How does an antibody hold a surface that is both oily and acidic? The site on this target, a DUF4911 domain-containing protein from Syntrophales, mixes aromatic and aliphatic side chains with glutamates. Covering the oily ones can pay off, but pulling a glutamate out of water costs energy unless the binder offers it a new partner.

Target sequence: MIKKWFKLKRNHIAPVQFIVEGYEGMATVSTIDSHSAIIQICIMPDFVQEIVCVMESLKNKYFLEEIKYY

The starting antibody Fv: VH: QVQLQESGPGLVKPSQTLSLTCTVSGYSSTSMGALNWIRQHPGKGLEWIGYIEPSGITYYNPSLKSRVTISRDTSKNQFSLKLSSVTAADTAVYYCARLDVLLPYWGQGTLVTVSS VL: DVVMTQSPLSLPVTLGQPASISCRSSQSLLSSNGLIWLEWFQQRPGQSPRLLIYGASYRHSGVPDRFSGSGSGTDFTLKISRVEAEDVGVYYCYQRLQSPRTFGQGTKLEIK

A model of the two together, with the target as the first chain:
Amino acid sequence: MIKKWFKLKRNHIAPVQFIVEGYEGMATVSTIDSHSAIIQICIMPDFVQEIVCVMESLKNKYFLEEIKYY
Amino acid sequence: QVQLQESGPGLVKPSQTLSLTCTVSGYSSTSMGALNWIRQHPGKGLEWIGYIEPSGITYYNPSLKSRVTISRDTSKNQFSLKLSSVTAADTAVYYCARLDVLLPYWGQGTLVTVSS
Amino acid sequence: DVVMTQSPLSLPVTLGQPASISCRSSQSLLSSNGLIWLEWFQQRPGQSPRLLIYGASYRHSGVPDRFSGSGSGTDFTLKISRVEAEDVGVYYCYQRLQSPRTFGQGTKLEIK
Repeated sequence: MIKKWFKLKRNHIAPVQFIVEGYEGMATVSTIDSHSAIIQICIMPDFVQEIVCVMESLKNKYFLEEIKYY
Repeated sequence: QVQLQESGPGLVKPSQTLSLTCTVSGYSSTSMGALNWIRQHPGKGLEWIGYIEPSGITYYNPSLKSRVTISRDTSKNQFSLKLSSVTAADTAVYYCARLDVLLPYWGQGTLVTVSS
Repeated sequence: DVVMTQSPLSLPVTLGQPASISCRSSQSLLSSNGLIWLEWFQQRPGQSPRLLIYGASYRHSGVPDRFSGSGSGTDFTLKISRVEAEDVGVYYCYQRLQSPRTFGQGTKLEIK
């Protein structure tokens, strides 16, 4: 599993979860901190580029900022 | 924009195999979502047939599982539906569809009539 | 199978008036991560279905705000605040939490 982290607005967490998890078998979304609105995307290794493309397409509408998180 | 187009014979004889192709065009990097087949019987609404994940794993409606095969040709961006041993009850409009929230596109549908 | 039951099956409405369509699922559509996997589709005459609402209450991109969805668990509602002529068609609720994925019977909306 490949992990990536994003900060966004709290009211956008659910829409982004539905969008990403709607791609069956490619990735899952977990909320790391609901107060500061940080999500983790766990990506199947074979689909990293596809999920990156999805996240880029969502960036402006949902104000996604990729962050480093451990 | 993403487009889906069903193609195949509109008339199939009883006991034969219905065979349809779905061709996906448009956005190249985002066209890799799961592909669903759905049919619409006259007067009965919509019935989910099954889908194929990007990984190639298939899921079928148990009511059709013994007769249905969904497959993928990634080199041609094409998907196929085969339904064996058809009867008049299989007469329907057949759709291929992406049911992703981001890219929820349906094909135009193709009528398949099962008749002598 | 999750049975999706719509009411009414036929819905004549006067232009400009509200409309409401009910959908009941035989099992909860709430997933373990708190998401509700209930969707609404619109099929205009002679057209393929299109997505209106996902997650019970979120409008798909480009859907007019006169459409709204609500509900939780097993009881769901689609509302149109002011029906327009272009809203004529059949509306389906749909679940994708359990296999097989299932649709409601459809509600035919007509202008009277």

Every structure and binding effect described here is predicted by computer, not measured. Numbering runs sequentially along each chain, with no antibody numbering scheme. Binder positions are marked VH or VL, and unmarked ones are the target's. Each mutant is built on the best design so far and compared with it.

Q: In CDR-L3, VL R96 forms a salt bridge with E24 and a hydrogen bond to the backbone of G22. What does VL R96→D do?

A: The mutant scores far below the starting design, and its placement on the target is uncertain. Aspartate probably hurts by setting a negative charge near E24, where a positive one used to be.

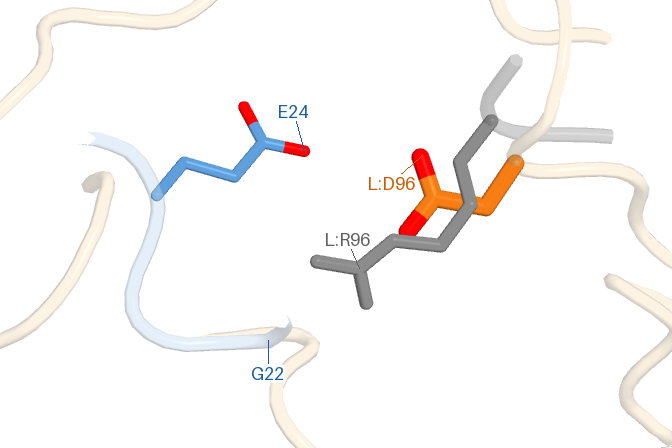
VL R96→D near G22 and E24, with the old side chain gray, the new one orange and target residues blue. Here and below, any dashes link polar atoms that lie close in one sampled model; the description keeps to bonds found in a majority of the models.

Q: VH E53 in CDR-H2 rests against E24, and VL I36 in CDR-L1 grazes F18. What about VH E53→N with VL I36→W?

A: Together they score below the start. No reliable complex emerges, and either substitution could be responsible.

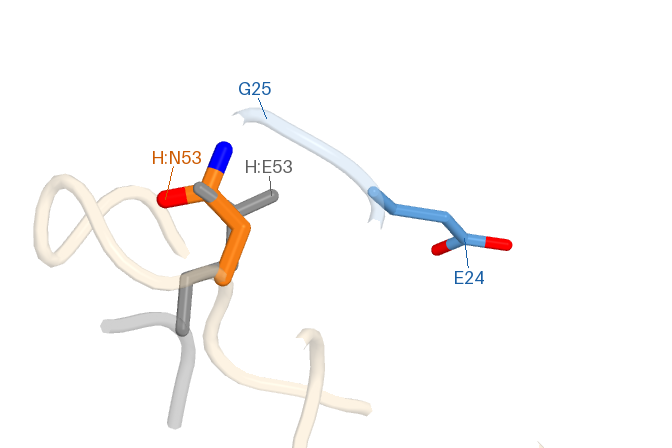
VH E53→N beside E24 and G25.

Q: VL N33 in CDR-L1 hydrogen-bonds to E21. How does VL N33→P fare?

A: It scores below the start, with no dependable binding geometry. Proline cannot donate a hydrogen bond and restricts the backbone, either of which might unsettle this loop.

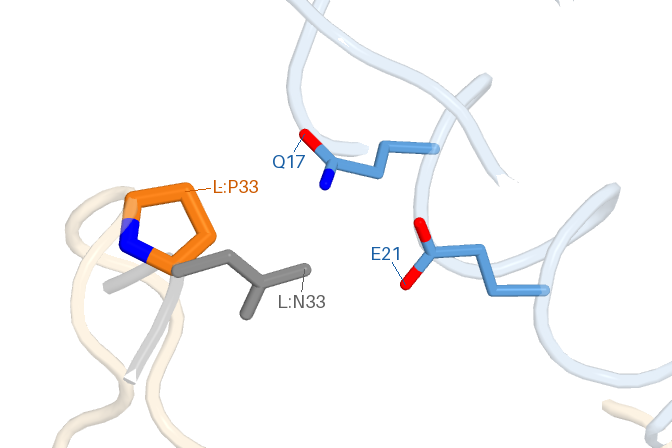
VL N33→P near Q17 and E21.

Q: VH S29 in CDR-H1 lies against C53. What happens with VH S29→A?

A: The mutant scores about level with the start, which stays in place. Alanine keeps the C53 contact, suggesting that the serine hydroxyl adds little.

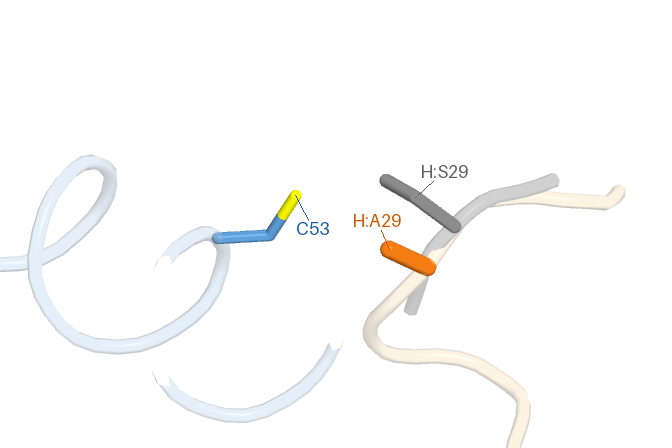
VH S29→A beside C53.

Q: VL Y58 in CDR-L2 covers A14, P15 and F18. What comes of VL Y58→S?

A: This one scores below the start. The model cannot place it with confidence, but serine is plausibly too small to cover that nonpolar stretch of helix.

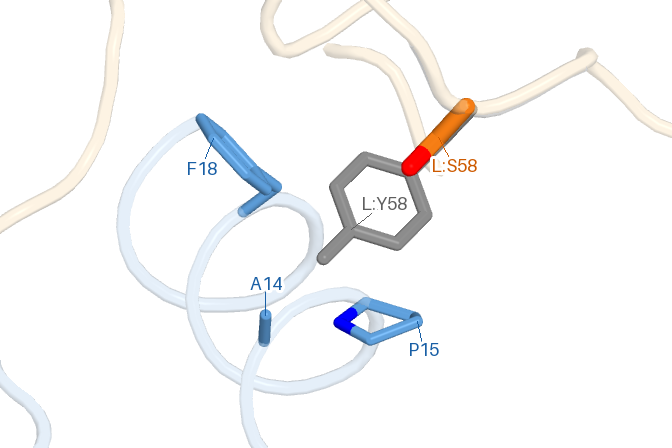
VL Y58→S, overlaid on the earlier design's pose, with A14, P15 and F18.

Q: Back at VL R96, the partner of E24 and G22, what does VL R96→H do?

A: It scores far below the start, again without a trustworthy pose. Histidine is shorter than arginine and mostly neutral. Taken with the aspartate result, this suggests that the position needs reach and positive charge, and that simply avoiding an acid is not enough.

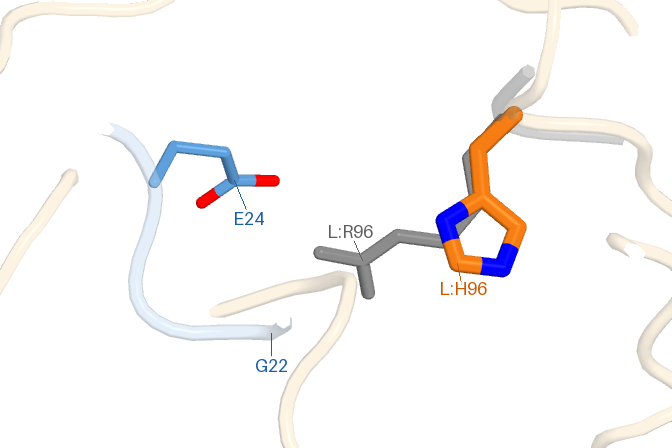
VL R96→H, overlaid on the earlier design's pose, with G22 and E24.

Q: VL Y58→F takes the hydroxyl off the ring that covers A14, P15 and F18. What is the effect?

A: The mutant scores below the start, and its docking is uncertain. A ring alone is apparently insufficient, though the tyrosine's contacts do not explain why the hydroxyl would matter.

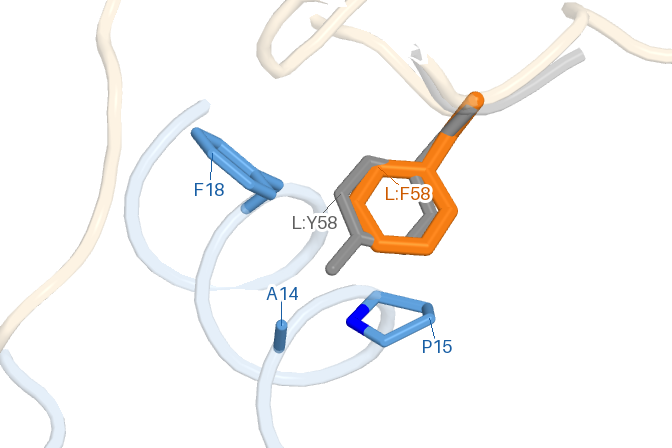
VL Y58→F near A14, P15 and F18.

Q: VH E53 sits against E24, and VL N33 hydrogen-bonds to E21. What about pairing VH E53→Q with VL N33→K?

A: The pair scores above the start and becomes the best design so far. VL K33 makes a salt bridge with E21 and a hydrogen bond to the V29 backbone, while VH Q53 only brushes E24 and G25. Adding a positive charge and removing a negative one should both suit this acidic patch, but the credit cannot be divided.

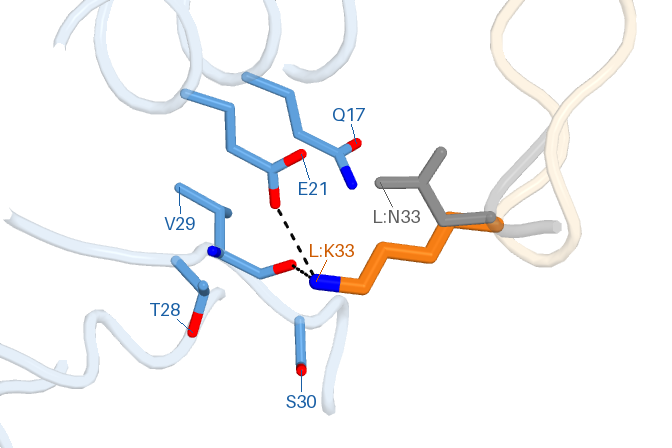
VL N33→K among Q17, E21, T28, V29 and S30.

Q: VH P54 in CDR-H2 meets M26 and F47, and VL W37 in CDR-L1 lies against F18 and E21. How do VH P54→E and VL W37→A fare together?

A: They score far below the best design so far and yield no convincing complex. One brings a charge to an oily patch and the other strips a large ring away from F18, so both are suspects.

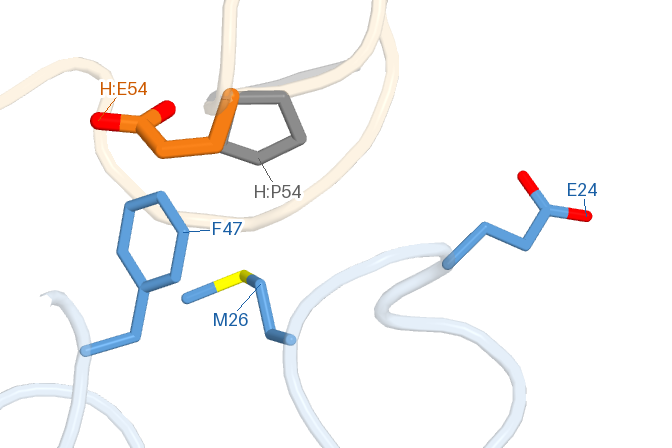
VH P54→E, overlaid on the earlier design's pose, with E24, M26 and F47.

Q: VH A34 in CDR-H1 makes only glancing contact with E24. What does VH A34→S do?

A: The mutant scores above the best design so far and is carried forward. The new hydroxyl hydrogen-bonds to E24, likely giving the carboxylate another partner for very little added bulk.

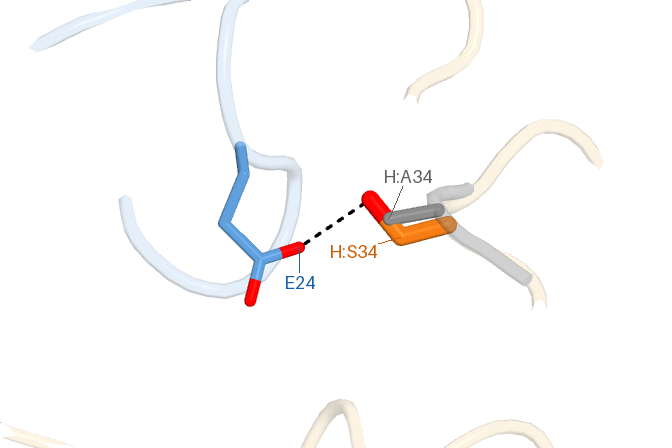
VH A34→S beside E24.

Q: VH D100 in CDR-H3 sits against G22. What follows from VH D100→N?

A: It scores above the serine mutant and takes over as the best design so far. Asparagine hydrogen-bonds to the backbone of I19 and G22 and nestles against G22 and Y23. Its amide can donate to backbone carbonyls, as a charged aspartate cannot, which probably explains the gain. Elsewhere, VH M32 picks up M26 and F47, VH L102 picks up L58, and VH S55 loses F47.

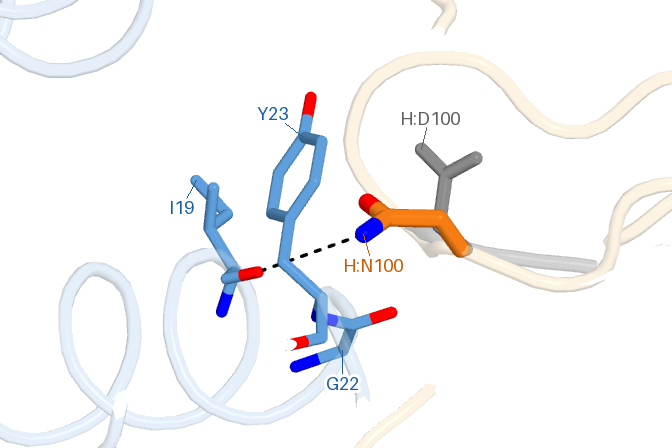
VH D100→N with I19, G22 and Y23.

Q: VH P54 touches M26 and F47. What about VH P54→N?

A: The two designs score about the same, and proline stays. Asparagine touches the same residues and VH S55 regains F47, but VH S29 and VH T30 lose C53, and VH T30 loses its backbone hydrogen bond to Y23. Proline itself seems dispensable.

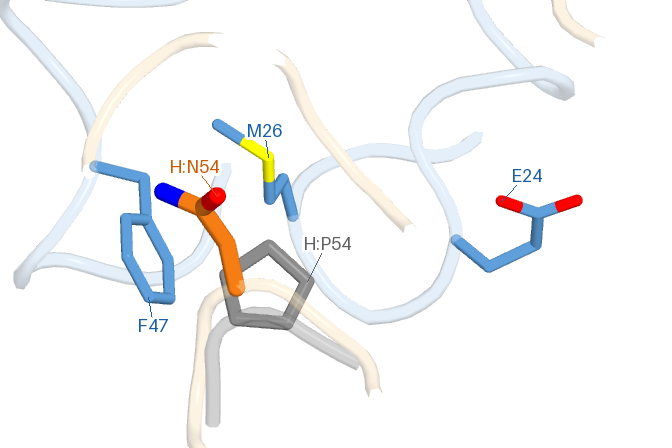
VH P54→N near E24, M26 and F47.

Q: VL Y54, a framework residue, leans on F18. How does VL Y54→L fare?

A: It scores far below the best design so far. Leucine still touches F18, so the contacts alone do not account for the drop. A flat aromatic ring may simply fit there better than a branched chain.

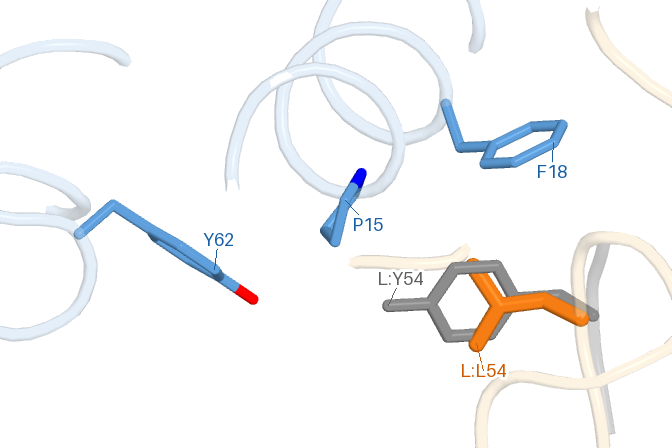
VL Y54→L near P15, F18 and Y62.

Q: And VL Y54→W, at that same contact with F18?

A: Tryptophan scores below tyrosine, though by less than leucine does. It reaches P15 and I19 as well as F18, but VL Y58 loses A14 and F18. The larger ring may gain its ground by crowding a neighbor.

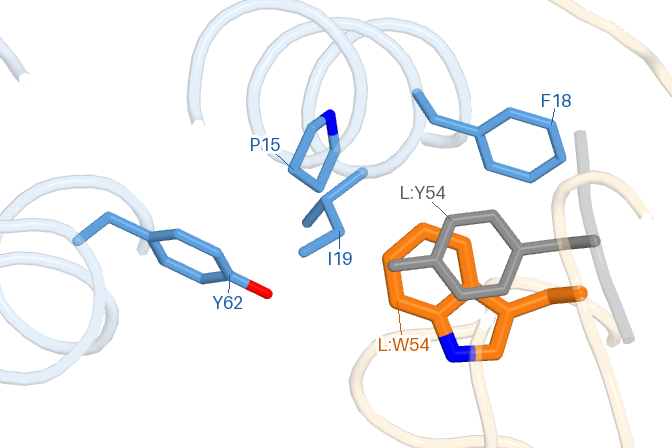
VL Y54→W with P15, F18, I19 and Y62.

Q: VL K33 pairs with E21 and the V29 backbone, and VL R101 in CDR-L3 forms a salt bridge with E24. What do VL K33→A and VL R101→K do?

A: This mutant scores far below the best design so far. VL A33 just skims Q17 and VL K101 finds no stable target contact, although VH S55 picks up F47. The lost salt bridges are the likely cause, in unknown proportion. In this mutant, lysine keeps arginine's charge without keeping its hold on E24.

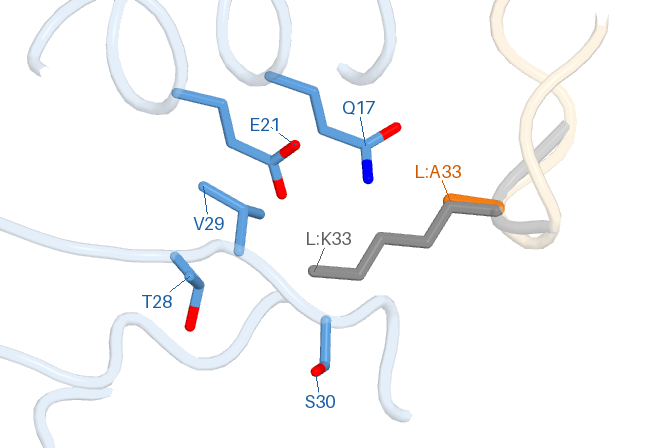
VL K33→A among Q17, E21, T28, V29 and S30.

Q: VH T30 in CDR-H1 touches C53 and V54 and bonds to Y23 through its backbone. VH N100 lies against G22 and Y23 and bonds to the I19 and G22 backbone. What about VH T30→L with VH N100→Y?

A: The combination scores far below the best design so far. Leucine preserves threonine's contacts, while tyrosine stays against G22 and Y23 but forms none of asparagine's hydrogen bonds. VH R98 also loses its hydrogen bond to Y23, VH V101 loses F18, and VH L102 loses L58. That points toward tyrosine disturbing CDR-H3, though neither substitution is tested alone.

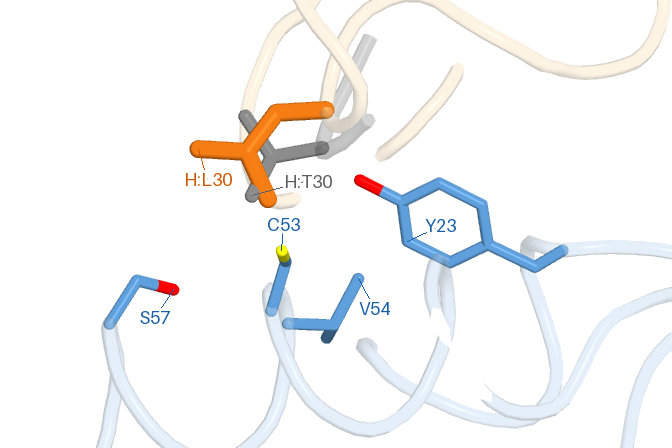
VH T30→L near Y23, C53, V54 and S57.

The best design overall carries VH A34→S, VH E53→Q, VH D100→N and VL N33→K. It scores far above the start, and its interface is modelled with confidence.

Its sequence: VH: QVQLQESGPGLVKPSQTLSLTCTVSGYSSTSMGSLNWIRQHPGKGLEWIGYIQPSGITYYNPSLKSRVTISRDTSKNQFSLKLSSVTAADTAVYYCARLNVLLPYWGQGTLVTVSS VL: DVVMTQSPLSLPVTLGQPASISCRSSQSLLSSKGLIWLEWFQQRPGQSPRLLIYGASYRHSGVPDRFSGSGSGTDFTLKISRVEAEDVGVYYCYQRLQSPRTFGQGTKLEIK

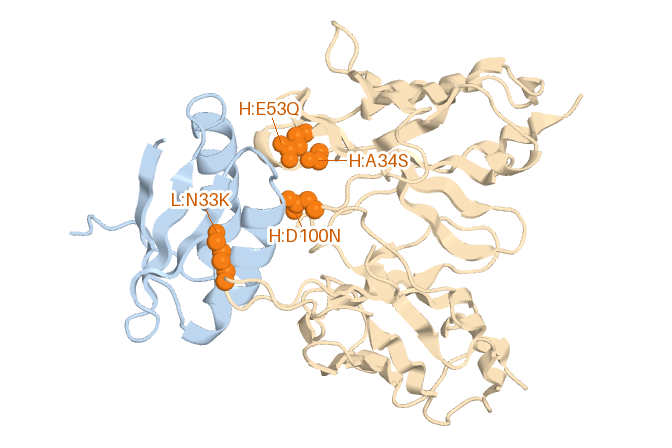
The whole final complex, with the target pale blue, the binder pale orange and side chains that differ from the start as orange spheres.

So what does this target want? Around its glutamates, the predictions favor positive charges and hydrogen-bond donors. E24 takes salt bridges from VL R96 and VL R101 and a hydrogen bond from the small VH S34. E21 pairs with VL K33, which arrives together with the neutral VH Q53. At VH 100, they favor a compact amide that can bond to the backbone of I19 and G22.

Around F18, the predictions favor aromatic cover, with tyrosine at VL 54 and VL 58. VL W37 adds to that cover, although it is never tested alone, and VH V101 and VH L102 extend the nonpolar contact to I19 and L58. VH 29 tolerates alanine, and VH 54 asparagine.

The predictions argue against an acid or histidine at VL 96, proline at VL 33 and giving up the salt bridges. They also discourage swapping the VL tyrosines, even for another ring: a substitution that touches more of the target can still score lower.